# Designing a minibinder for a ricin B lectin domain

The target is a ricin B lectin domain-containing protein from *Cutaneotrichosporon*.

Target sequence: MRYIALAALFALAKAIPTPQDGVAPGEPAPSGEPVPLPTPLPTVALHPNGNAGKCIDVSGGNIAPGTVVQIYDCNGTAAQKFSLARGDGKVFVTGTNYCLQADGNWNGARVRIQRCDKSLRQNWYYTDDDRIAVTGQGLCLDLTDGSDQNGNGLQVWQCGDGNTNQVWTTNVLFA

Starting binder: QEEEESESSLSEQERQFRAQFKRDMVYIYGDPEEKFSKEQREAMFQKFKARKEKKQRKARKAAKAAQ

The predicted pose of the binder on its target:
Amino acid sequence: MRYIALAALFALAKAIPTPQDGVAPGEPAPSGEPVPLPTPLPTVALHPNGNAGKCIDVSGGNIAPGTVVQIYDCNGTAAQKFSLARGDGKVFVTGTNYCLQADGNWNGARVRIQRCDKSLRQNWYYTDDDRIAVTGQGLCLDLTDGSDQNGNGLQVWQCGDGNTNQVWTTNVLFA
Amino acid sequence: QEEEESESSLSEQERQFRAQFKRDMVYIYGDPEEKFSKEQREAMFQKFKARKEKKQRKARKAAKAAQ
Repeated sequence: MRYIALAALFALAKAIPTPQDGVAPGEPAPSGEPVPLPTPLPTVALHPNGNAGKCIDVSGGNIAPGTVVQIYDCNGTAAQKFSLARGDGKVFVTGTNYCLQADGNWNGARVRIQRCDKSLRQNWYYTDDDRIAVTGQGLCLDLTDGSDQNGNGLQVWQCGDGNTNQVWTTNVLFA
Repeated sequence: QEEEESESSLSEQERQFRAQFKRDMVYIYGDPEEKFSKEQREAMFQKFKARKEKKQRKARKAAKAAQ
């Protein structure tokens, strides 16, 4: 039965909205003109509200899928270096293909590193008032129980206006 | 229209803070007008403004100390 193949052909044509006819007169086909490189994100340490001696830290320095992020004394290691900027984007472990990800969209979901991908739980918004929200979910990166003790894991929690457990300041690191 | 007097009489800085706050609320909540009343959003803005002003004062103090 060849009718199904015809339907599949129409579905493929839907994915290509441009006509197959000739290219515009006198202009070459879309060139391989280089896309400008994106502006590099700054490398930062991330500090819990008011405590520049503590940093977000990849537990054990283990740059691997699922590793928990925690609070630890700032130590200048790669485990504490993140690339992010204000606004919408990912929070990268600097120099790696690992990103902060919320385990889910509920209060108390853990935050880990995972391979950077298209998951919406890797889509964060760094606000002008220093909160890091999972975009559109009403959930903010949150210091579990307000503790800045070494080893304390991070979570997402309902964004609370004025909640100091959800304030994250940056310090730009030097090379 | 209810915001026209406040916007026309506001400093440029306050207008910028309101624009920034409005963007942040959408990115954080998706639909802040569904989740919060106008009165609640105004209270949240005043806290946002206070944090921004505190941050600015701290930055000026640090810059002055570095001279």

All structures and binding effects here are model predictions, and experiments might show something different.

## The two helices

Is K55Q predicted to make this a better binder? Lys55, in the binder's second helix, forms a salt bridge with target Asp130 and lies near the like-charged target Arg86.

Prediction: No, a far worse one. The mutant has no reliable docked position, which suggests that the starting design depends on that salt bridge.

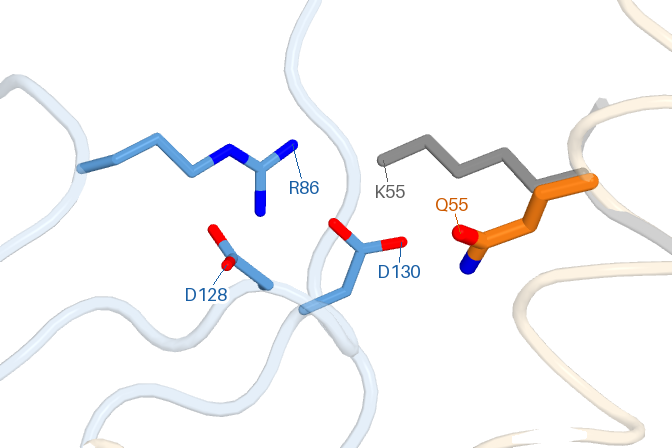
K55Q is overlaid on the earlier pose near target Arg86, Asp128 and Asp130, with the old side chain gray, the new one orange and the target blue. Dashes in these pictures mark polar contacts in a single prediction; the text goes by what most predictions agree on, which may be fewer bonds.

Is the binder predicted to bind better or worse after Y27F, M44I and R51K? Its Tyr27, in the first helix, rests on target Asp88 and Tyr125. In the second, Met44 touches target Asp161, and Arg51 forms salt bridges with target Asp129 and Asp161.

Prediction: Worse, apparently, and its placement becomes uncertain. Losing the tyrosine hydroxyl, branching position 44 or giving up arginine's broad charged tip could each be responsible.

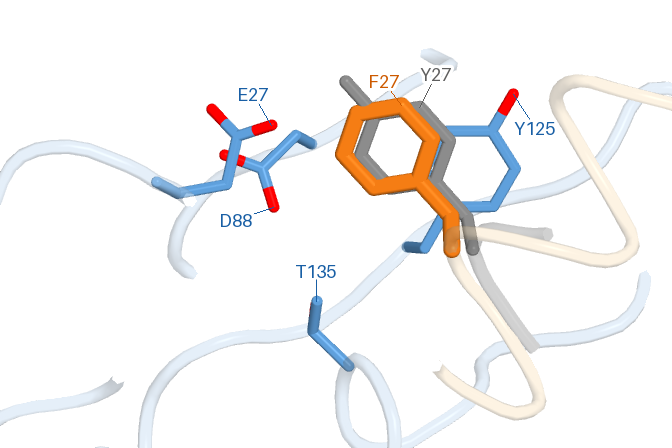
Y27F is shown beside target Asp88, Tyr125 and Thr135.

Does the Q16I mutant lose predicted affinity? Gln16, in the binder's first helix, has no lasting contact with the target.

Prediction: No, affinity is about the same. Isoleucine makes no steady contact either, which probably explains the tolerance. The working design keeps glutamine.

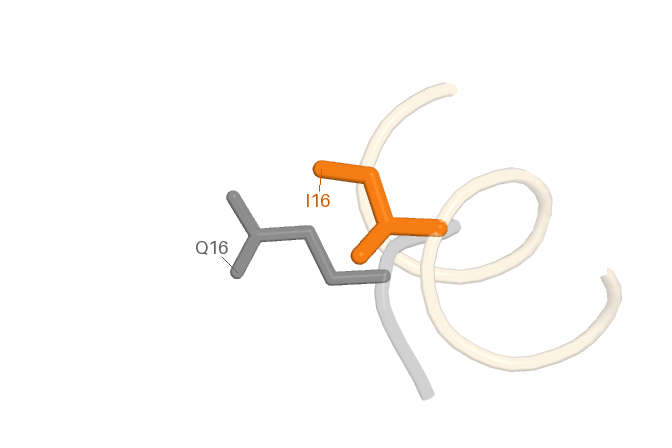
Q16I is shown with no target residue near enough to draw.

How do I28M, Y29I and M44P alter the interaction? Binder Ile28 nestles against target Thr127, Ala133 and Cys159. Binder Tyr29 lies on target Gly138 and hydrogen-bonds to the Cys159 backbone, while Met44 meets target Asp161.

Prediction: The interaction is greatly diminished, with no dependable pose. Proline may disrupt the second helix, and the other swaps reshape a closely packed patch, but their effects cannot be separated.

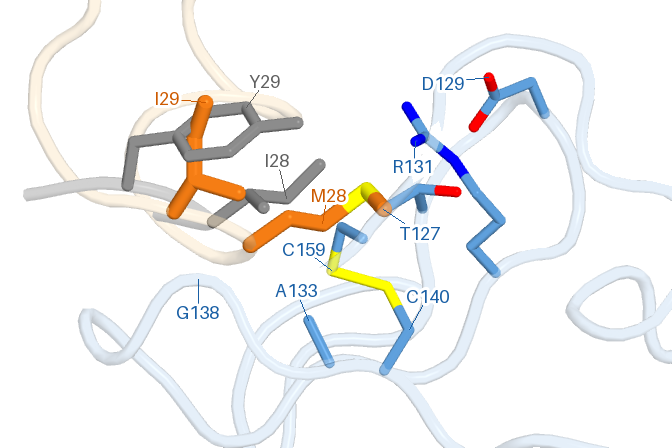
I28M and Y29I are overlaid on the earlier pose near target Thr127, Ala133, Gly138 and Cys159.

Is I28V alone expected to make a better binder? Besides its side-chain packing, binder Ile28 makes backbone hydrogen bonds with target Gln137 and Gly138.

Prediction: No, a far worse one, which no longer docks convincingly. Valine is just one carbon smaller, so this patch seems to need isoleucine's full reach.

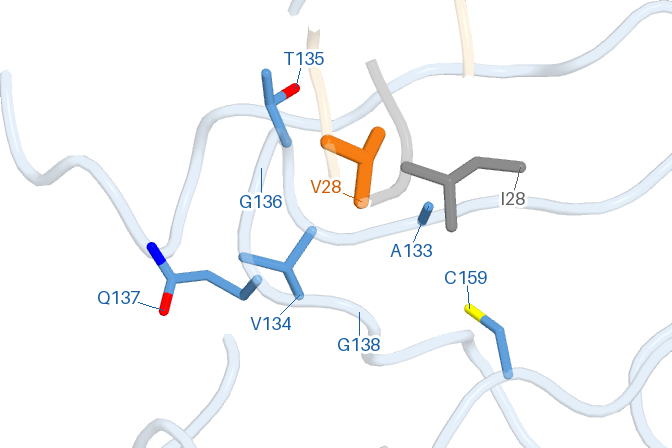
I28V is overlaid on the earlier pose near target Ala133, Gly138 and Cys159.

Would modelled binding be better or worse after Y27K, R51F and K52Y? Binder Tyr27 lies against target Asp88 and Tyr125, Arg51 pairs with target Asp129 and Asp161, and Lys52 touches target Asp128.

Prediction: Neither, it should be similar. Lys27 keeps the packing and adds a salt bridge to Asp88. Phe51 rests on Asp129 and Asp130 without charge pairing, and Tyr52 has no stable contact. Gains and losses may cancel, and the starting sequence remains the working design.

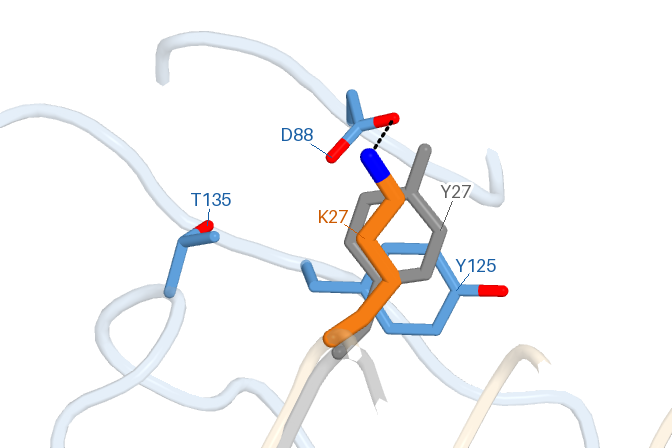
Y27K is shown with target Asp88, Tyr125 and Thr135.

## Around target Asp161 and Tyr125

Does the mutant carrying S8E, M44K and K47F lose computed affinity? Binder Ser8 has no steady target contact, while Met44 and Lys47 both lean on target Asp161.

Prediction: No, it gains a great deal and becomes the working design. Lys44 forms a salt bridge with Asp161, Phe47 covers Asp161 and target Gly162, and Glu8 stays out of contact. Binder Arg51 loses its bridge to Asp161, while binder Arg23 now engages target Tyr125 and Asp128. A well-placed charge beside a broad ring plausibly suits this loop, though no single swap can be credited.

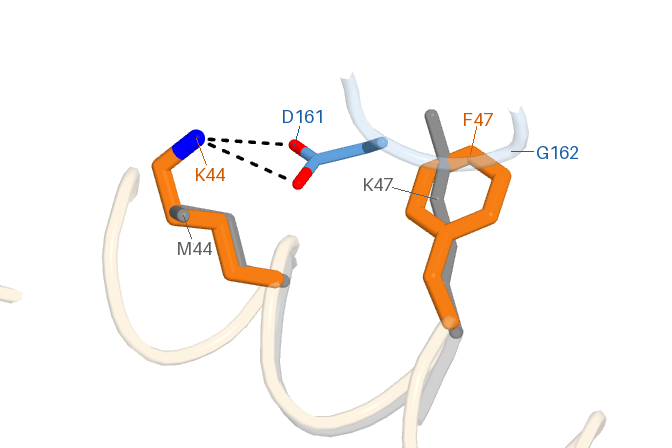
M44K and K47F are shown at target Asp161 and Gly162, with the old binder overlaid on the new pose.

How do D24M, I28V and G30E alter the interaction? Binder Asp24 hydrogen-bonds to target Tyr125 and the Asp128 backbone, despite nearby negative charges. Binder Ile28 packs against target Thr127, Ala133 and Cys159, and Gly30, in a loop, grazes target Gly136.

Prediction: The interaction is diminished. Met24 touches only Thr127, and Val28 keeps its backbone bonds but packs only against Ala133. Binder Arg23 loses its bond to Tyr125, and Arg51 its salt bridge to target Asp129. A new backbone bond from Glu30 to Gly136 apparently cannot compensate.

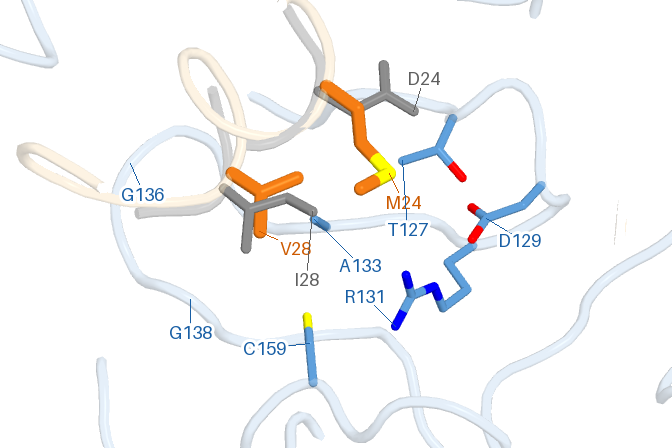
I28V and D24M appear near target Thr127, Ala133 and Cys159, with the old binder overlaid on the new pose.

## The target loop from Asp128 to Asp130

Are R23I and F48R predicted to make a better binder? Its Arg23 hydrogen-bonds to target Tyr125 and pairs with target Asp128, and its Phe48 lies across target Asp128 and Asp129.

Prediction: No, a far worse one, with no trustworthy pose. Isoleucine cannot make Arg23's polar bonds, and arginine may replace the ring's packing poorly, even beside acidic residues. Either swap could be the cause.

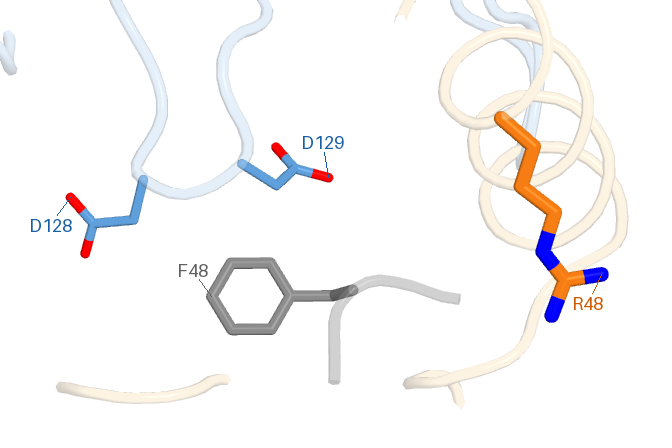
F48R is overlaid on the earlier pose beside target Asp128 and Asp129.

Would the binder be expected to bind better or worse after Q16I and K52R? Its Gln16 has no lasting target contact, and its Lys52 touches target Asp128.

Prediction: Better, and both swaps enter the working design. Arg52 hydrogen-bonds to the Asp128 backbone and packs against both Asp128 and target Asp129. Ile16 remains out of contact and made little difference alone earlier, so arginine's longer reach and extra hydrogen-bond donors are the likelier explanation.

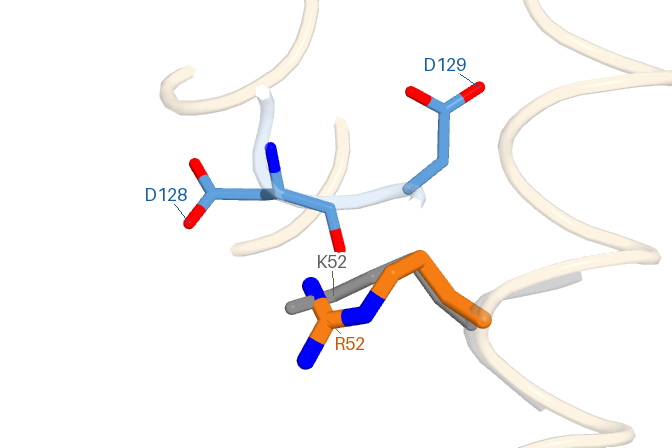
K52R is shown against target Asp128 and Asp129.

Does the current working design lose predicted affinity with K55Q? Binder Lys55 now packs against target Asp130 as well as forming a salt bridge with it, and is still near target Arg86.

Prediction: No, it gains affinity, and the swap is kept. Gln55 hydrogen-bonds to Asp130 and the backbone of target Asp128, while binder Asp24 gains packing on Asp128. The same swap badly hurt the starting design. With other contacts now holding the helix, the salt bridge may be dispensable, letting a neutral amide bond to the loop without repelling Arg86.

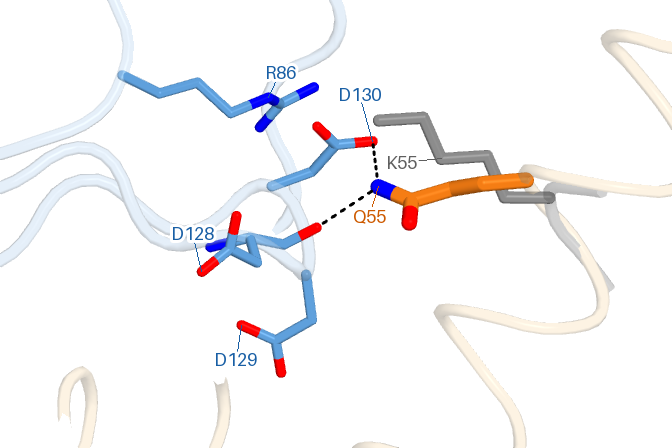
K55Q is shown among target Arg86, Asp128, Asp129 and Asp130.

## The first helix and its neighbours

How does D24M alone alter the interaction? Binder Asp24 packs against target Tyr125, Thr127 and Asp128 and hydrogen-bonds to Tyr125 and the Asp128 backbone, close to the negative charges of target Asp128 and Asp129.

Prediction: The interaction is diminished. Met24 keeps only the Thr127 contact, and binder Gln20 slips off Asp128, although binder Ile28 gains packing on target Gly138. Aspartate's hydrogen bonds seem to outweigh the repulsion it brings.

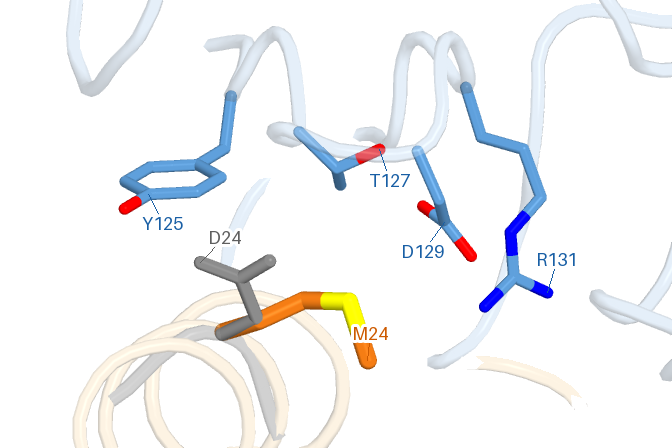
D24M appears near target Tyr125, Thr127 and Asp129, with the old binder overlaid on the new pose.

Is D24M combined with Y27K and F48Y expected to make a better binder? Binder Asp24 bonds to target Tyr125 and Asp128, Tyr27 rests on target Asp88 and Tyr125, and Phe48 spans target Asp128 and Asp129.

Prediction: No, it is about the same, and the working design stands. Met24 again touches only Thr127, and Tyr48 only Asp129. However, Lys27 forms a salt bridge with Asp88, and binder Arg52 gains one with Asp128. Since D24M alone is harmful, the other swaps together appear to offset it, perhaps through these charge pairs.

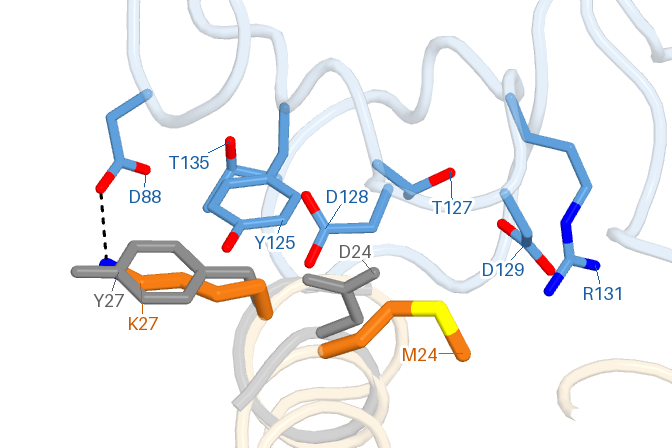
Y27K and D24M are shown near target Asp88, Tyr125, Thr127 and Asp128.

Would modelled binding be better or worse after E12A? Glu12, in the binder's first helix, makes no steady target contact.

Prediction: Neither, it should be similar. Alanine also stays clear of the target, so this position probably contributes little. The swap is not kept.

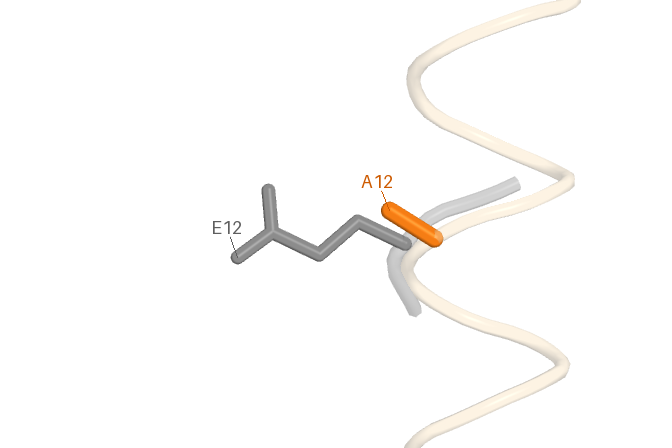
E12A is shown with no target residue close enough to appear.

## The side chains facing target Asp128 and Asp129

Does the mutant with R23K, F48Y and R52I lose computed affinity? Binder Arg23 bonds to target Tyr125 and Asp128, while Phe48 and Arg52 both lie against target Asp128 and Asp129.

Prediction: Yes, affinity is lost. Lys23 only brushes Tyr125 and makes no salt bridge. Tyr48 touches just Asp129, and Ile52 keeps the packing at its position. Binder Gln20 and Asp24 also stop packing on Asp128, so a looser hold on that residue may explain the loss, though no one swap can be blamed.

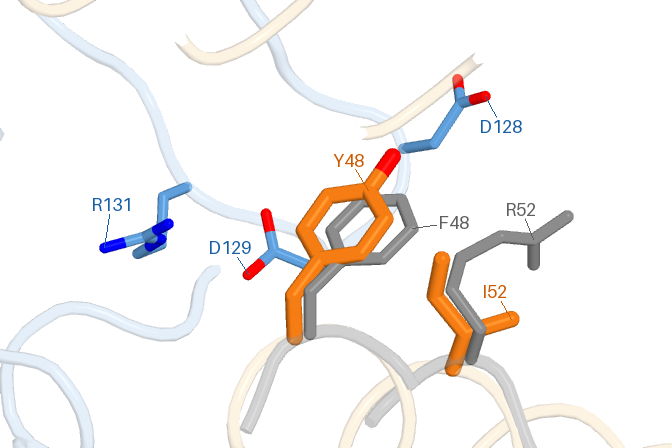
F48Y and R52I are shown near target Asp128, Asp129 and Arg131.

How does F48M alter the interaction? The ring of binder Phe48 covers target Asp128 and Asp129.

Prediction: The interaction is greatly diminished. Met48 reaches only Asp129, and the binder shifts. Its Gln20 and Asp24 lose their packing on Asp128, and its Ile28 loses a backbone bond to target Gly136. A rigid ring here seems to set the position of both helices in a way that flexible methionine cannot.

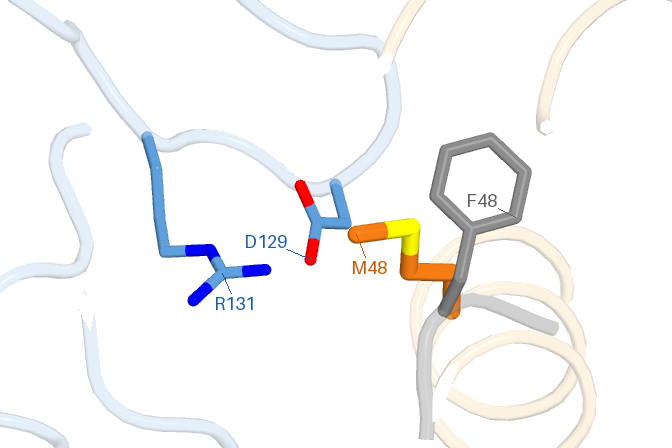
F48M appears near target Asp129 and Arg131, with the old binder overlaid on the new pose.

## What this target wants from a binder

The best design carries S8E, Q16I, M44K, K47F, K52R and K55Q, and is predicted to bind far better than the start.

Final binder: QEEEESEESLSEQERIFRAQFKRDMVYIYGDPEEKFSKEQREAKFQFFKARREKQQRKARKAAKAAQ

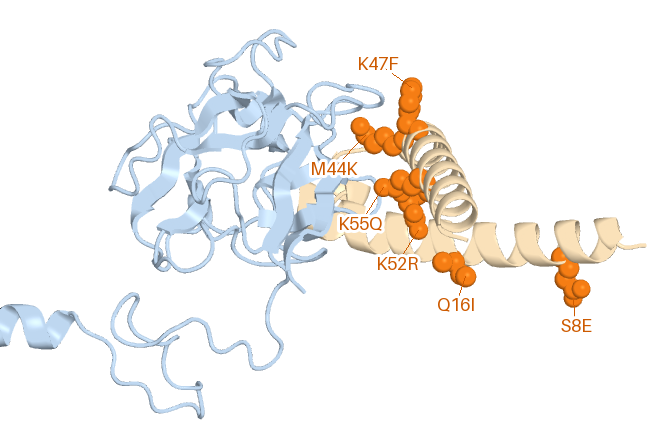
The final complex shows the target in pale blue and the binder in pale orange, with changed side chains as orange spheres.

On the binder's first helix, the predictions favor Ile28 against target Thr127, Ala133 and Cys159, with Arg23 and Asp24 bonding to target Tyr125 and Asp128. Position 27 accepts tyrosine or, in the combinations tried, lysine paired with target Asp88. Positions 12 and 16 appear tolerant.

On the second helix, they favor Lys44 with Phe47 at target Asp161, and Phe48 and Arg52 across target Asp128 and Asp129. Gln55 suits target Asp130, but only in the improved design, as the starting one appears to need lysine there.

The predictions argue against shrinking Ile28, replacing Phe48's ring with a flexible chain, or giving up Asp24's hydrogen bonds without compensation. Replacing Arg23 or putting proline in the second helix also looks risky, though both were tried only alongside other swaps. Acidic as this site is, it seems to reward shape and well-placed hydrogen bonds as well as positive charge.